Client: My target is an ECF subfamily RNA polymerase sigma-70 factor from Acidobacteriota, possibly just one domain: MCDELKVIERVLNGDVDAFGILVKRYEKQIVNYIYRMIGDYQDALELSQEVFLKAYLALKSYKSEYSFSTWLYKIAKNRTIDFVRKRKLNTVSIEGQGNEDSLKPQYEDSGLKPDEVFEKKRRANLVEKAVKQLPFEYREVIIMYHIDGLKYEEISEILDLPIGTVKNRIFRARKLLKEILEGEI

My starting design is a 63-residue minibinder: MKLSFKERVIKAFMIILRYMKGYNSPRAKKIREAIKEYLEEAIENGDDNEEAFKNFLKESLKQ

A model of the two together, with the target as the first chain:
């Protein structure tokens, strides 16, 4: 039996403390998704707070035909689109403005010491950088499918796209990611 | 003792901030201030419209 539906019912009946169970369960997942999409950790934290507040306000609209996490990703995806759209309007550059003033230091250090741990971290950093170079629509499906482990059906629901479109976009996104990694290593 | 809708929203937001390490972020402060301002205005006008408050929050979160 899914305890999550019982938690949701408690919240809808006025037990606000029960909402903390949902926040604790999903906050890292949502923050990491948004961070990978927008590249700024402080902004990702703030947007995630808004996602959970929106989820609380819209909780009556949640339908158990799909998981709460899928529904929450839908809210996160929409908020991320709105943020990126607004950020675009506030800058004069459409592209080539890759200035990412992250509060989080870049993990990149030329002349890294010989070490399997350092080499593994260097490769992970290169992949993360390459993912950030993907066009938005390719980036989101790579993160959802390969990093967050969502199924095609879940991604189809989150993005409101036919499953065939999702599969094709993942295929194309994976191909472009490979080209970026090969050309930039 | 049951909390009003507005009190529940405030409490939910404080719970979110507790788990997410953003309690005093500029955005969290802005949201708290907007809620406070709305509530003060609603009290002065004798307004207890739950739907209006919900729409106010929805618009505030778009930014």
């Amino acid at each position: 039996m899914c305890d999550e539906l019982k938690v949701i019912e408690r919240v809808l009946n006025g037990d606000v403390d029960a909402f903390g169970i949902l926040v604790k369960r999903y906050e890292k997942q949502i923050v990491n998704y948004i961070y990978r999409m927008i590249g700024d950790y402080q902004d990702a934290l703030e947007l995630s707070q808004e996602v959970f507040l929106k989820a609380y306000l819209a909780l009556k609209s949640y339908k158990s035909e799909y998981s709460f996490s899928t529904w929450l990703y839908k809210i996160a995806k929409n908020r991320t689109i709105d943020f990126v759209r607004k950020r675009k309007l506030n800058t004069v550059s459409i592209e080539g403005q890759g200035n990412e003033d992250s509060l989080k230091p870049q993990y990149e250090d030329s002349g890294l010491k010989p070490d399997e741990v350092f080499e593994k971290k260097r490769r992970a950093n290169l992949v993360e950088k390459a993912v950030k170079q993907l066009p938005f629509e390719y980036r989101e499906v790579i993160i959802m499918y390969h990093i967050d482990g969502l199924k095609y059906e879940e991604i189809s629901e989150i993005l409101d796209l036919p499953i065939g479109t999702v599969k094709n976009r993942i295929f194309r996104a994976r191909k472009l990611l490979k080209e970026i990694l090969e050309g930039e290593i | 003792m049951k909390l009003s809708f507005k009190e529940r929203v405030i409490k939910a937001f404080m719970i979110i901030l507790r788990y997410m390490k953003g309690y005093n972020s500029p955005r969290a402060k802005k949201i708290r201030e907007a809620i406070k301002e709305y509530l003060e205005e609603a009290i002065e006008n004798g307004d207890d419209n739950e739907e209006a408050f919900k729409n106010f929050l929805k618009e505030s979160l778009k930014q």

How does it sit?

Consultant: It has three helices, but no placement on the target that can be trusted. Every structure and binding verdict here comes from computation, not measurement. Each step mutates the binder and is compared with the reference, the best design so far.

Client: The first step is I16→P and Y19→S in helix 1, with A28→K in helix 2. None has known contacts. Would that make predicted binding worse or better?

Consultant: Worse, and the pose stays uncertain. Proline may disrupt the helix, but its effect can't be separated from the others.

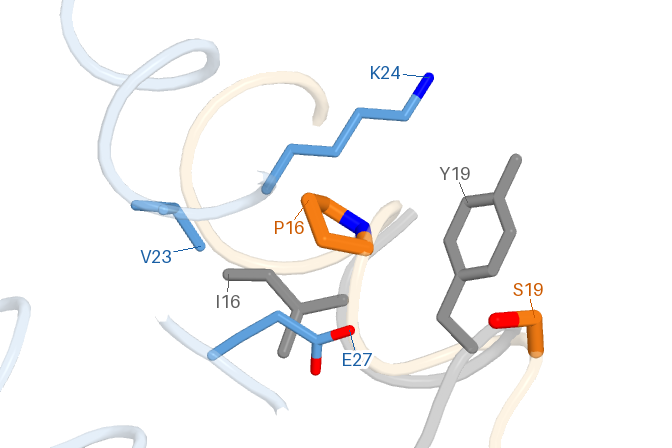
I16→P and Y19→S near target V23, K24 and E27, with the old binder overlaid on the new pose, old side chains gray, new ones orange and target residues blue. Throughout, dashed lines are the polar contacts of just the one model drawn; the discussion ignores those that don't recur across predictions.

Client: How would you tag A12→P, also in helix 1 and without known contacts: better, worse or tie?

Consultant: Worse, by prediction, with no dependable pose. Proline lacks the backbone NH that a helix uses for hydrogen bonding, which probably matters here.

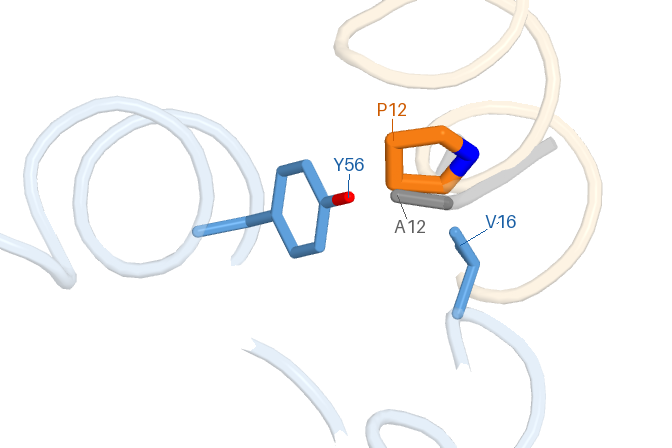
A12→P beside target V16 and Y56.

Client: Take K11→A, R27→D and L57→M, one per helix, again with no established contacts. Is that a poorer predicted binder?

Consultant: No, an equivalent one. It still doesn't settle on the target, so the tie says little. The start remains the reference.

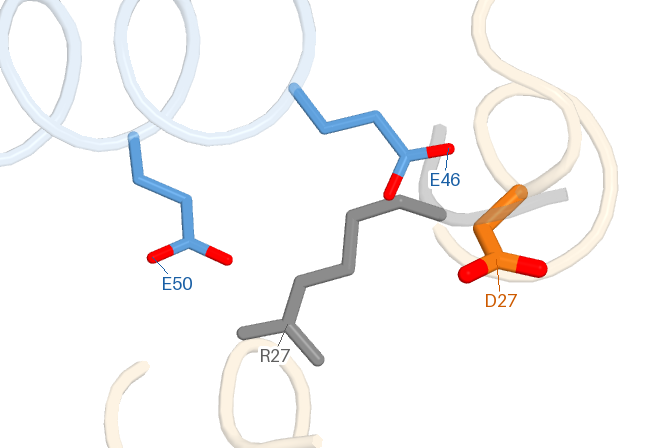
R27→D beside target E46 and E50.

Client: Would Y19→N, R32→N in helix 2 and K62→L in the tail hurt or help? Their old contacts are unknown too.

Consultant: They are predicted to help, and this becomes the reference. A pose emerges, with N19 against target V23 and N32 making no consistent contact. L62 rests on target E50 and K54, and its backbone hydrogen-bonds to target R79. Leucine may anchor the tail, though no mutation can take sole credit.

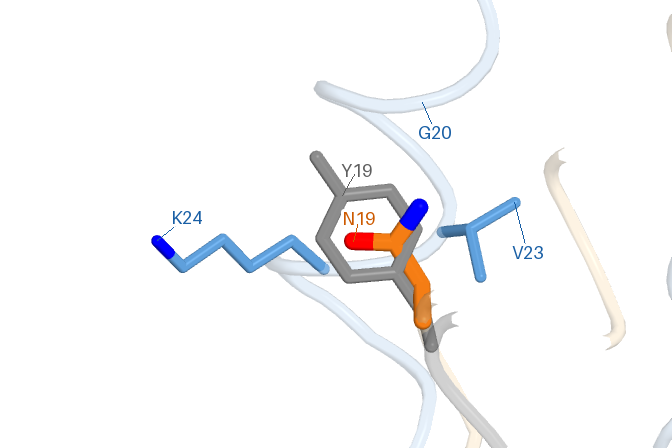
Y19→N beside target G20, V23 and K24.

Client: Loop residue Y23 has no lasting hold on the target. What tag does Y23→L get?

Consultant: A predicted tie. L23 meets target L45, a natural hydrophobic partner, but that brings no clear gain, so tyrosine stays.

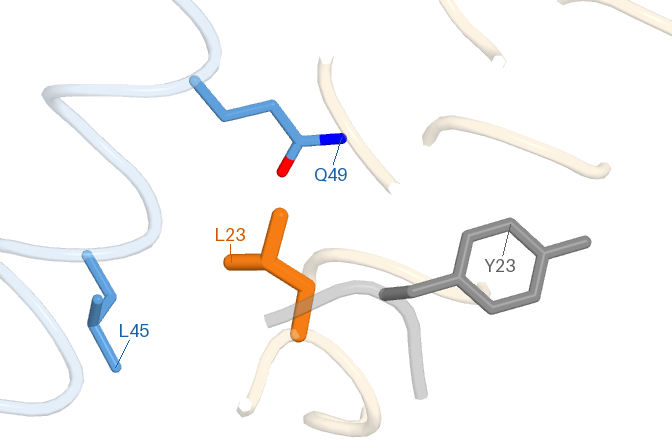
Y23→L near target L45 and Q49, with the old binder overlaid on the new pose.

Client: K11 leans on target V16 and forms a salt bridge with target D17. Does K11→Q give a poorer binder?

Consultant: Yes, a poorer one is predicted, and the pose becomes unreliable. Neutral glutamine can't form that salt bridge, which this arrangement may depend on. We keep lysine.

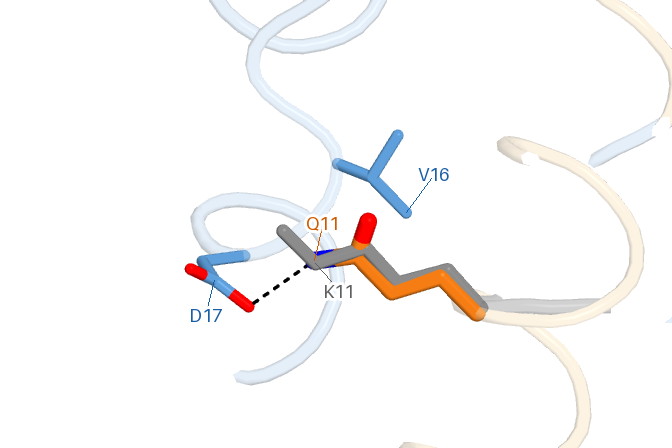
K11→Q beside target V16 and D17.

Client: Next come K6→S, I15→T and L61→Y. In helix 1, K6 has no regular partner and I15 lies against target V16 and D17. In the tail, L61 grazes target E50. Worse or better?

Consultant: Far better in the prediction, so all three enter the reference. S6 stays unengaged, T15 hydrogen-bonds to target D17, and Y61 lies against target E46 and E50. Binder F5 and F53 also reach target L57. A hydroxyl plausibly suits the aspartate better than isoleucine does, and tyrosine offers a broader surface, but neither is tested alone.

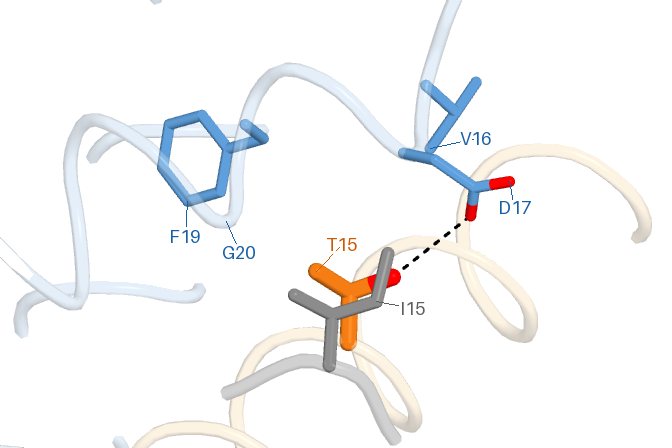
I15→T among target V16, D17, F19 and G20.

Client: Tag V9→F, K11→R and Y23→F. V9 touches target L57, K11 touches target V16, and Y23 now contacts target L45, E46 and Q49.

Consultant: Far worse, as modelled, so the reference stands. F9 spreads over target L53, Y56 and L57, R11 keeps V16, and F23 keeps L45 and Q49 but loses E46. Binder Y61 gains target L53. The bulky F9 might shift helix 1, but the contacts don't explain so large a drop.

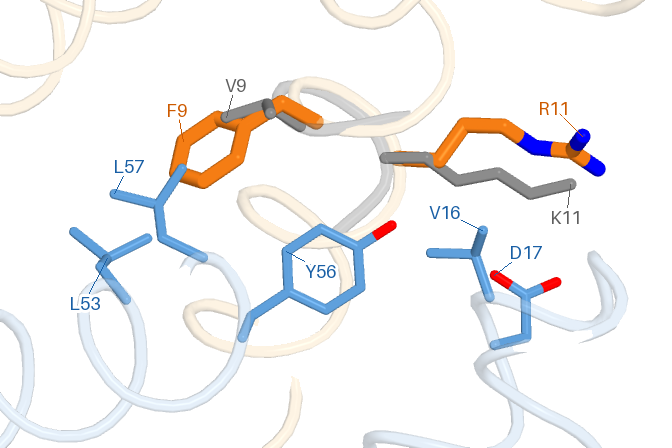
V9→F and K11→R near target V16, D17, L53, Y56 and L57.

Client: Is Y23→L a poorer binder on this reference, where the tyrosine touches target L45, E46 and Q49?

Consultant: No, it is predicted to be better, and becomes the reference. L23 keeps target L45 and Q49 while releasing E46, and binder Y61 gains target Q49. The smaller side chain may let its neighbors settle. Since this mutation tied earlier, its value seems to depend on the surrounding interface.

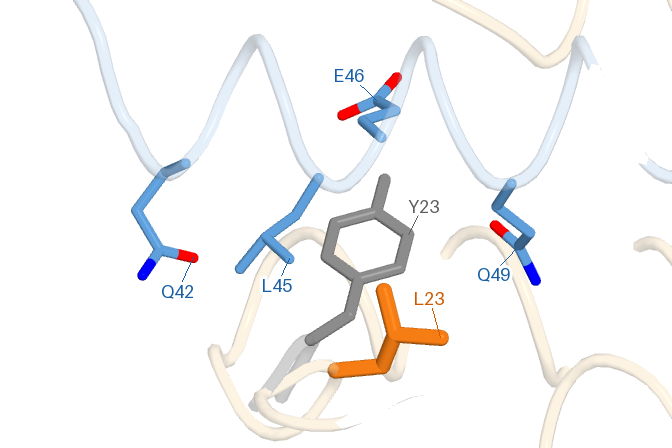
Y23→L beside target Q42, L45, E46 and Q49.

Client: F5, early in helix 1, rests on target L57. Would F5→Y weaken or strengthen predicted binding?

Consultant: Neither. Y5 keeps that contact, suggesting the ring does the work and the hydroxyl adds little. Phenylalanine stays.

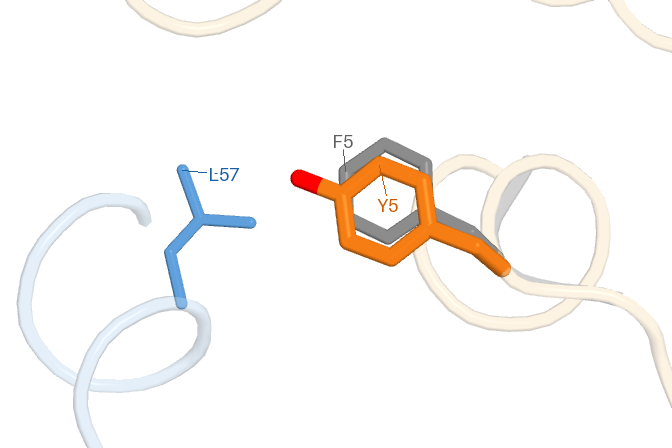
F5→Y beside target L57.

Client: What tag fits I31→V, E50→P and Q63→H? I31 in helix 2 contacts target E46, E50 in helix 3 brushes target L57, and terminal Q63 skims target R79 and K86.

Consultant: A computed tie, so none is kept. V31 and P50 have no persistent contacts, H63 only brushes target R79, K86 and N90, and binder K54 leaves target L57. The lost contacts are probably peripheral.

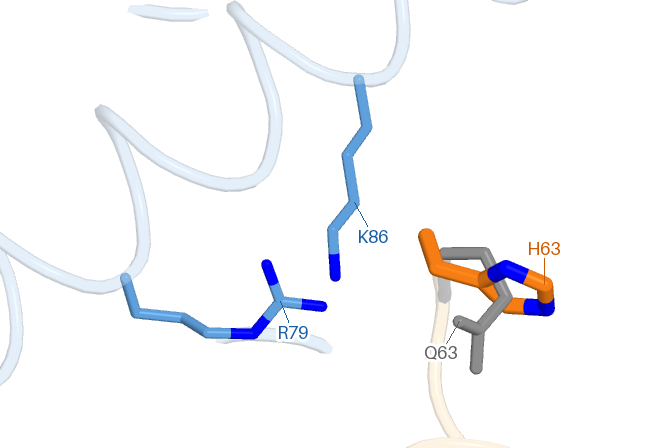
Q63→H beside target R79 and K86.

Client: Consider R8→E, L23→Q and Y61→D. R8 in helix 1 touches target V16, and L23 touches target L45 and Q49. Y61 packs against target Q49 and E50, hydrogen-bonding to Q49. A poorer binder?

Consultant: Yes, predicted to be far poorer. E8 only grazes target V16 and Y56, Q23 retains just L45, and D61 forms a salt bridge with target K86. Binder N32 loses its hydrogen bond to target Q49, and binder K54 leaves target L57. The new bridge likely can't make up for the lost grip around Q49.

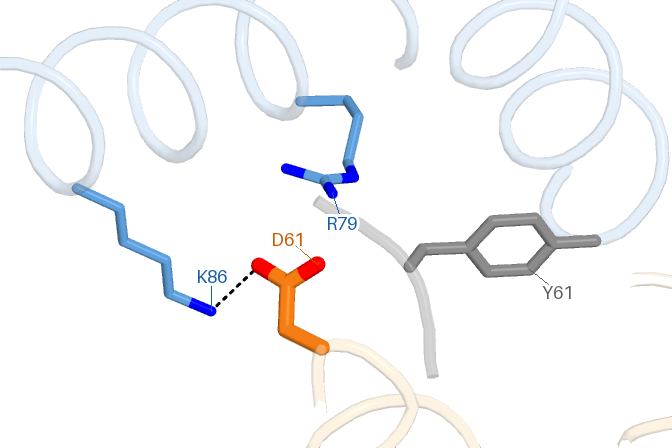
Y61→D near target R79 and K86, with the old binder overlaid on the new pose.

Client: From the same reference, would F53→W, Y61→K and Q63→E be worse or better? F53 in helix 3 contacts target L57, Y61 holds target Q49 and E50, and Q63 skims target R79 and K86.

Consultant: Far worse by prediction, with no credible pose. Tryptophan may crowd the interface, and lysine lacks tyrosine's flat ring, but the blame can't be assigned.

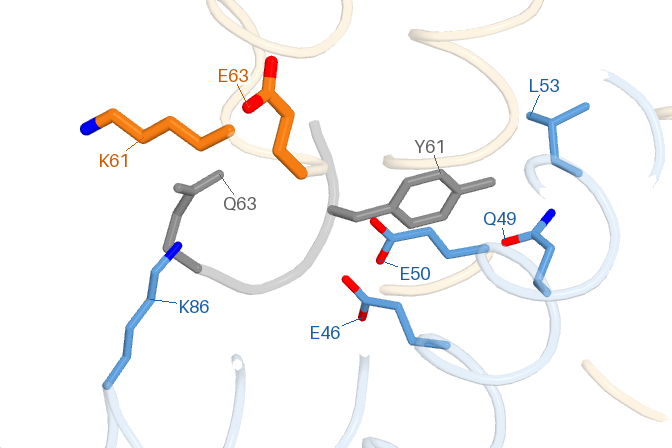
Y61→K and Q63→E laid onto the earlier design's pose, near target E46, Q49, E50, L53 and K86.

Client: Tag R8→W, M20→T and E50→M. R8 touches target V16, loop residue M20 lies against target S48 and Q49, and binder E50 brushes target L57.

Consultant: Far worse is the prediction, and the placement becomes uncertain. Short, branched threonine may lack methionine's reach, though the other mutations could equally be responsible.

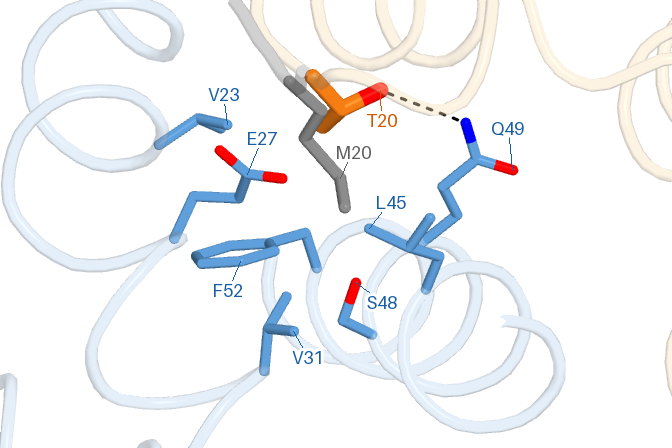
M20→T among target V23, E27, V31, L45, S48, Q49 and F52.

Client: Do R27→Q, I31→L and Y61→L give a poorer binder? R27 in helix 2 forms salt bridges with target D43 and E46, I31 touches target E46, and Y61 holds target Q49 and E50.

Consultant: Yes, far poorer as computed. Q27 merely rests on target E46, L31 moves to target E50, and L61 makes a backbone hydrogen bond to target R79. Binder K11 gains a salt bridge with target D17 and binder L17 reaches target Q49, but the N32 hydrogen bond and binder K54's contact disappear. Losing both arginine's charge and tyrosine's hold probably outweighs the gains.

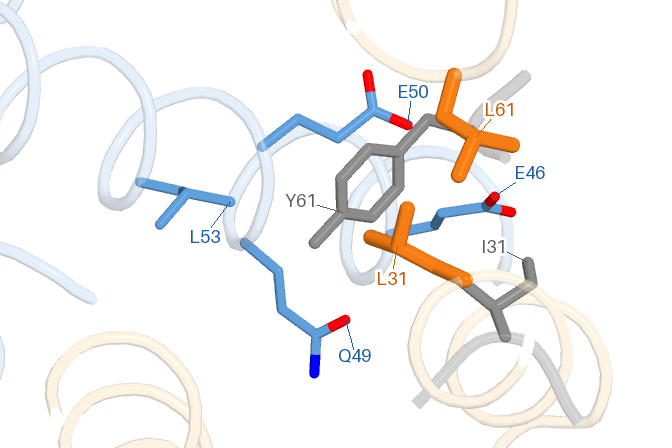
Y61→L and I31→L near target E46, Q49, E50 and L53.

Client: Which design is best overall?

Consultant: The one from step nine, with a confident modelled interface and far better predicted binding than the start. It carries K6→S, I15→T, Y19→N, Y23→L, R32→N, L61→Y and K62→L: MKLSFSERVIKAFMTILRNMKGLNSPRAKKINEAIKEYLEEAIENGDDNEEAFKNFLKESYLQ

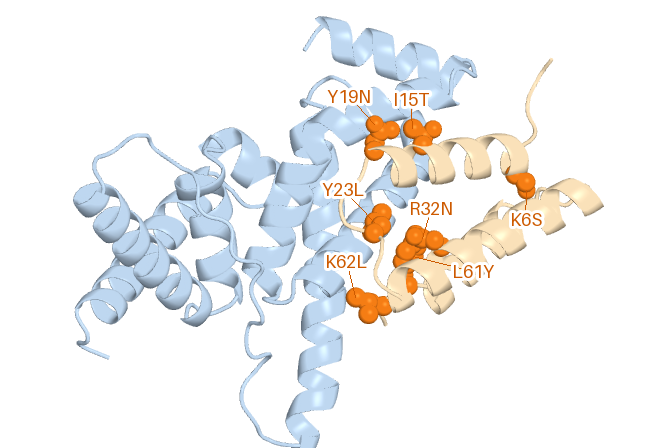
The final complex, with the target pale blue, the binder pale orange and side chains that differ from the start as orange spheres.

Client: So what does this target want from a binder?

Consultant: The predictions favor hydrophobic cover for target L53, Y56 and L57, supplied by binder F5, V9, A12, I16, F53 and L57. They favor polar or positive partners for its acidic residues: binder T15 and R18 at target D17, and binder R27 at target D43 and E46.

Target Q49 looks central, taking hydrogen bonds from binder N32 and Y61 and packing from I16, M20 and L23. Leucine suits binder position 23 in this setting, while binder L62 anchors the tail against target L47 and F83.

The predictions argue against proline within helix 1 and against neutralizing binder K11. Replacing Y61, removing R27's charge or enlarging V9 also looks risky, although those mutations only appear in combination with others.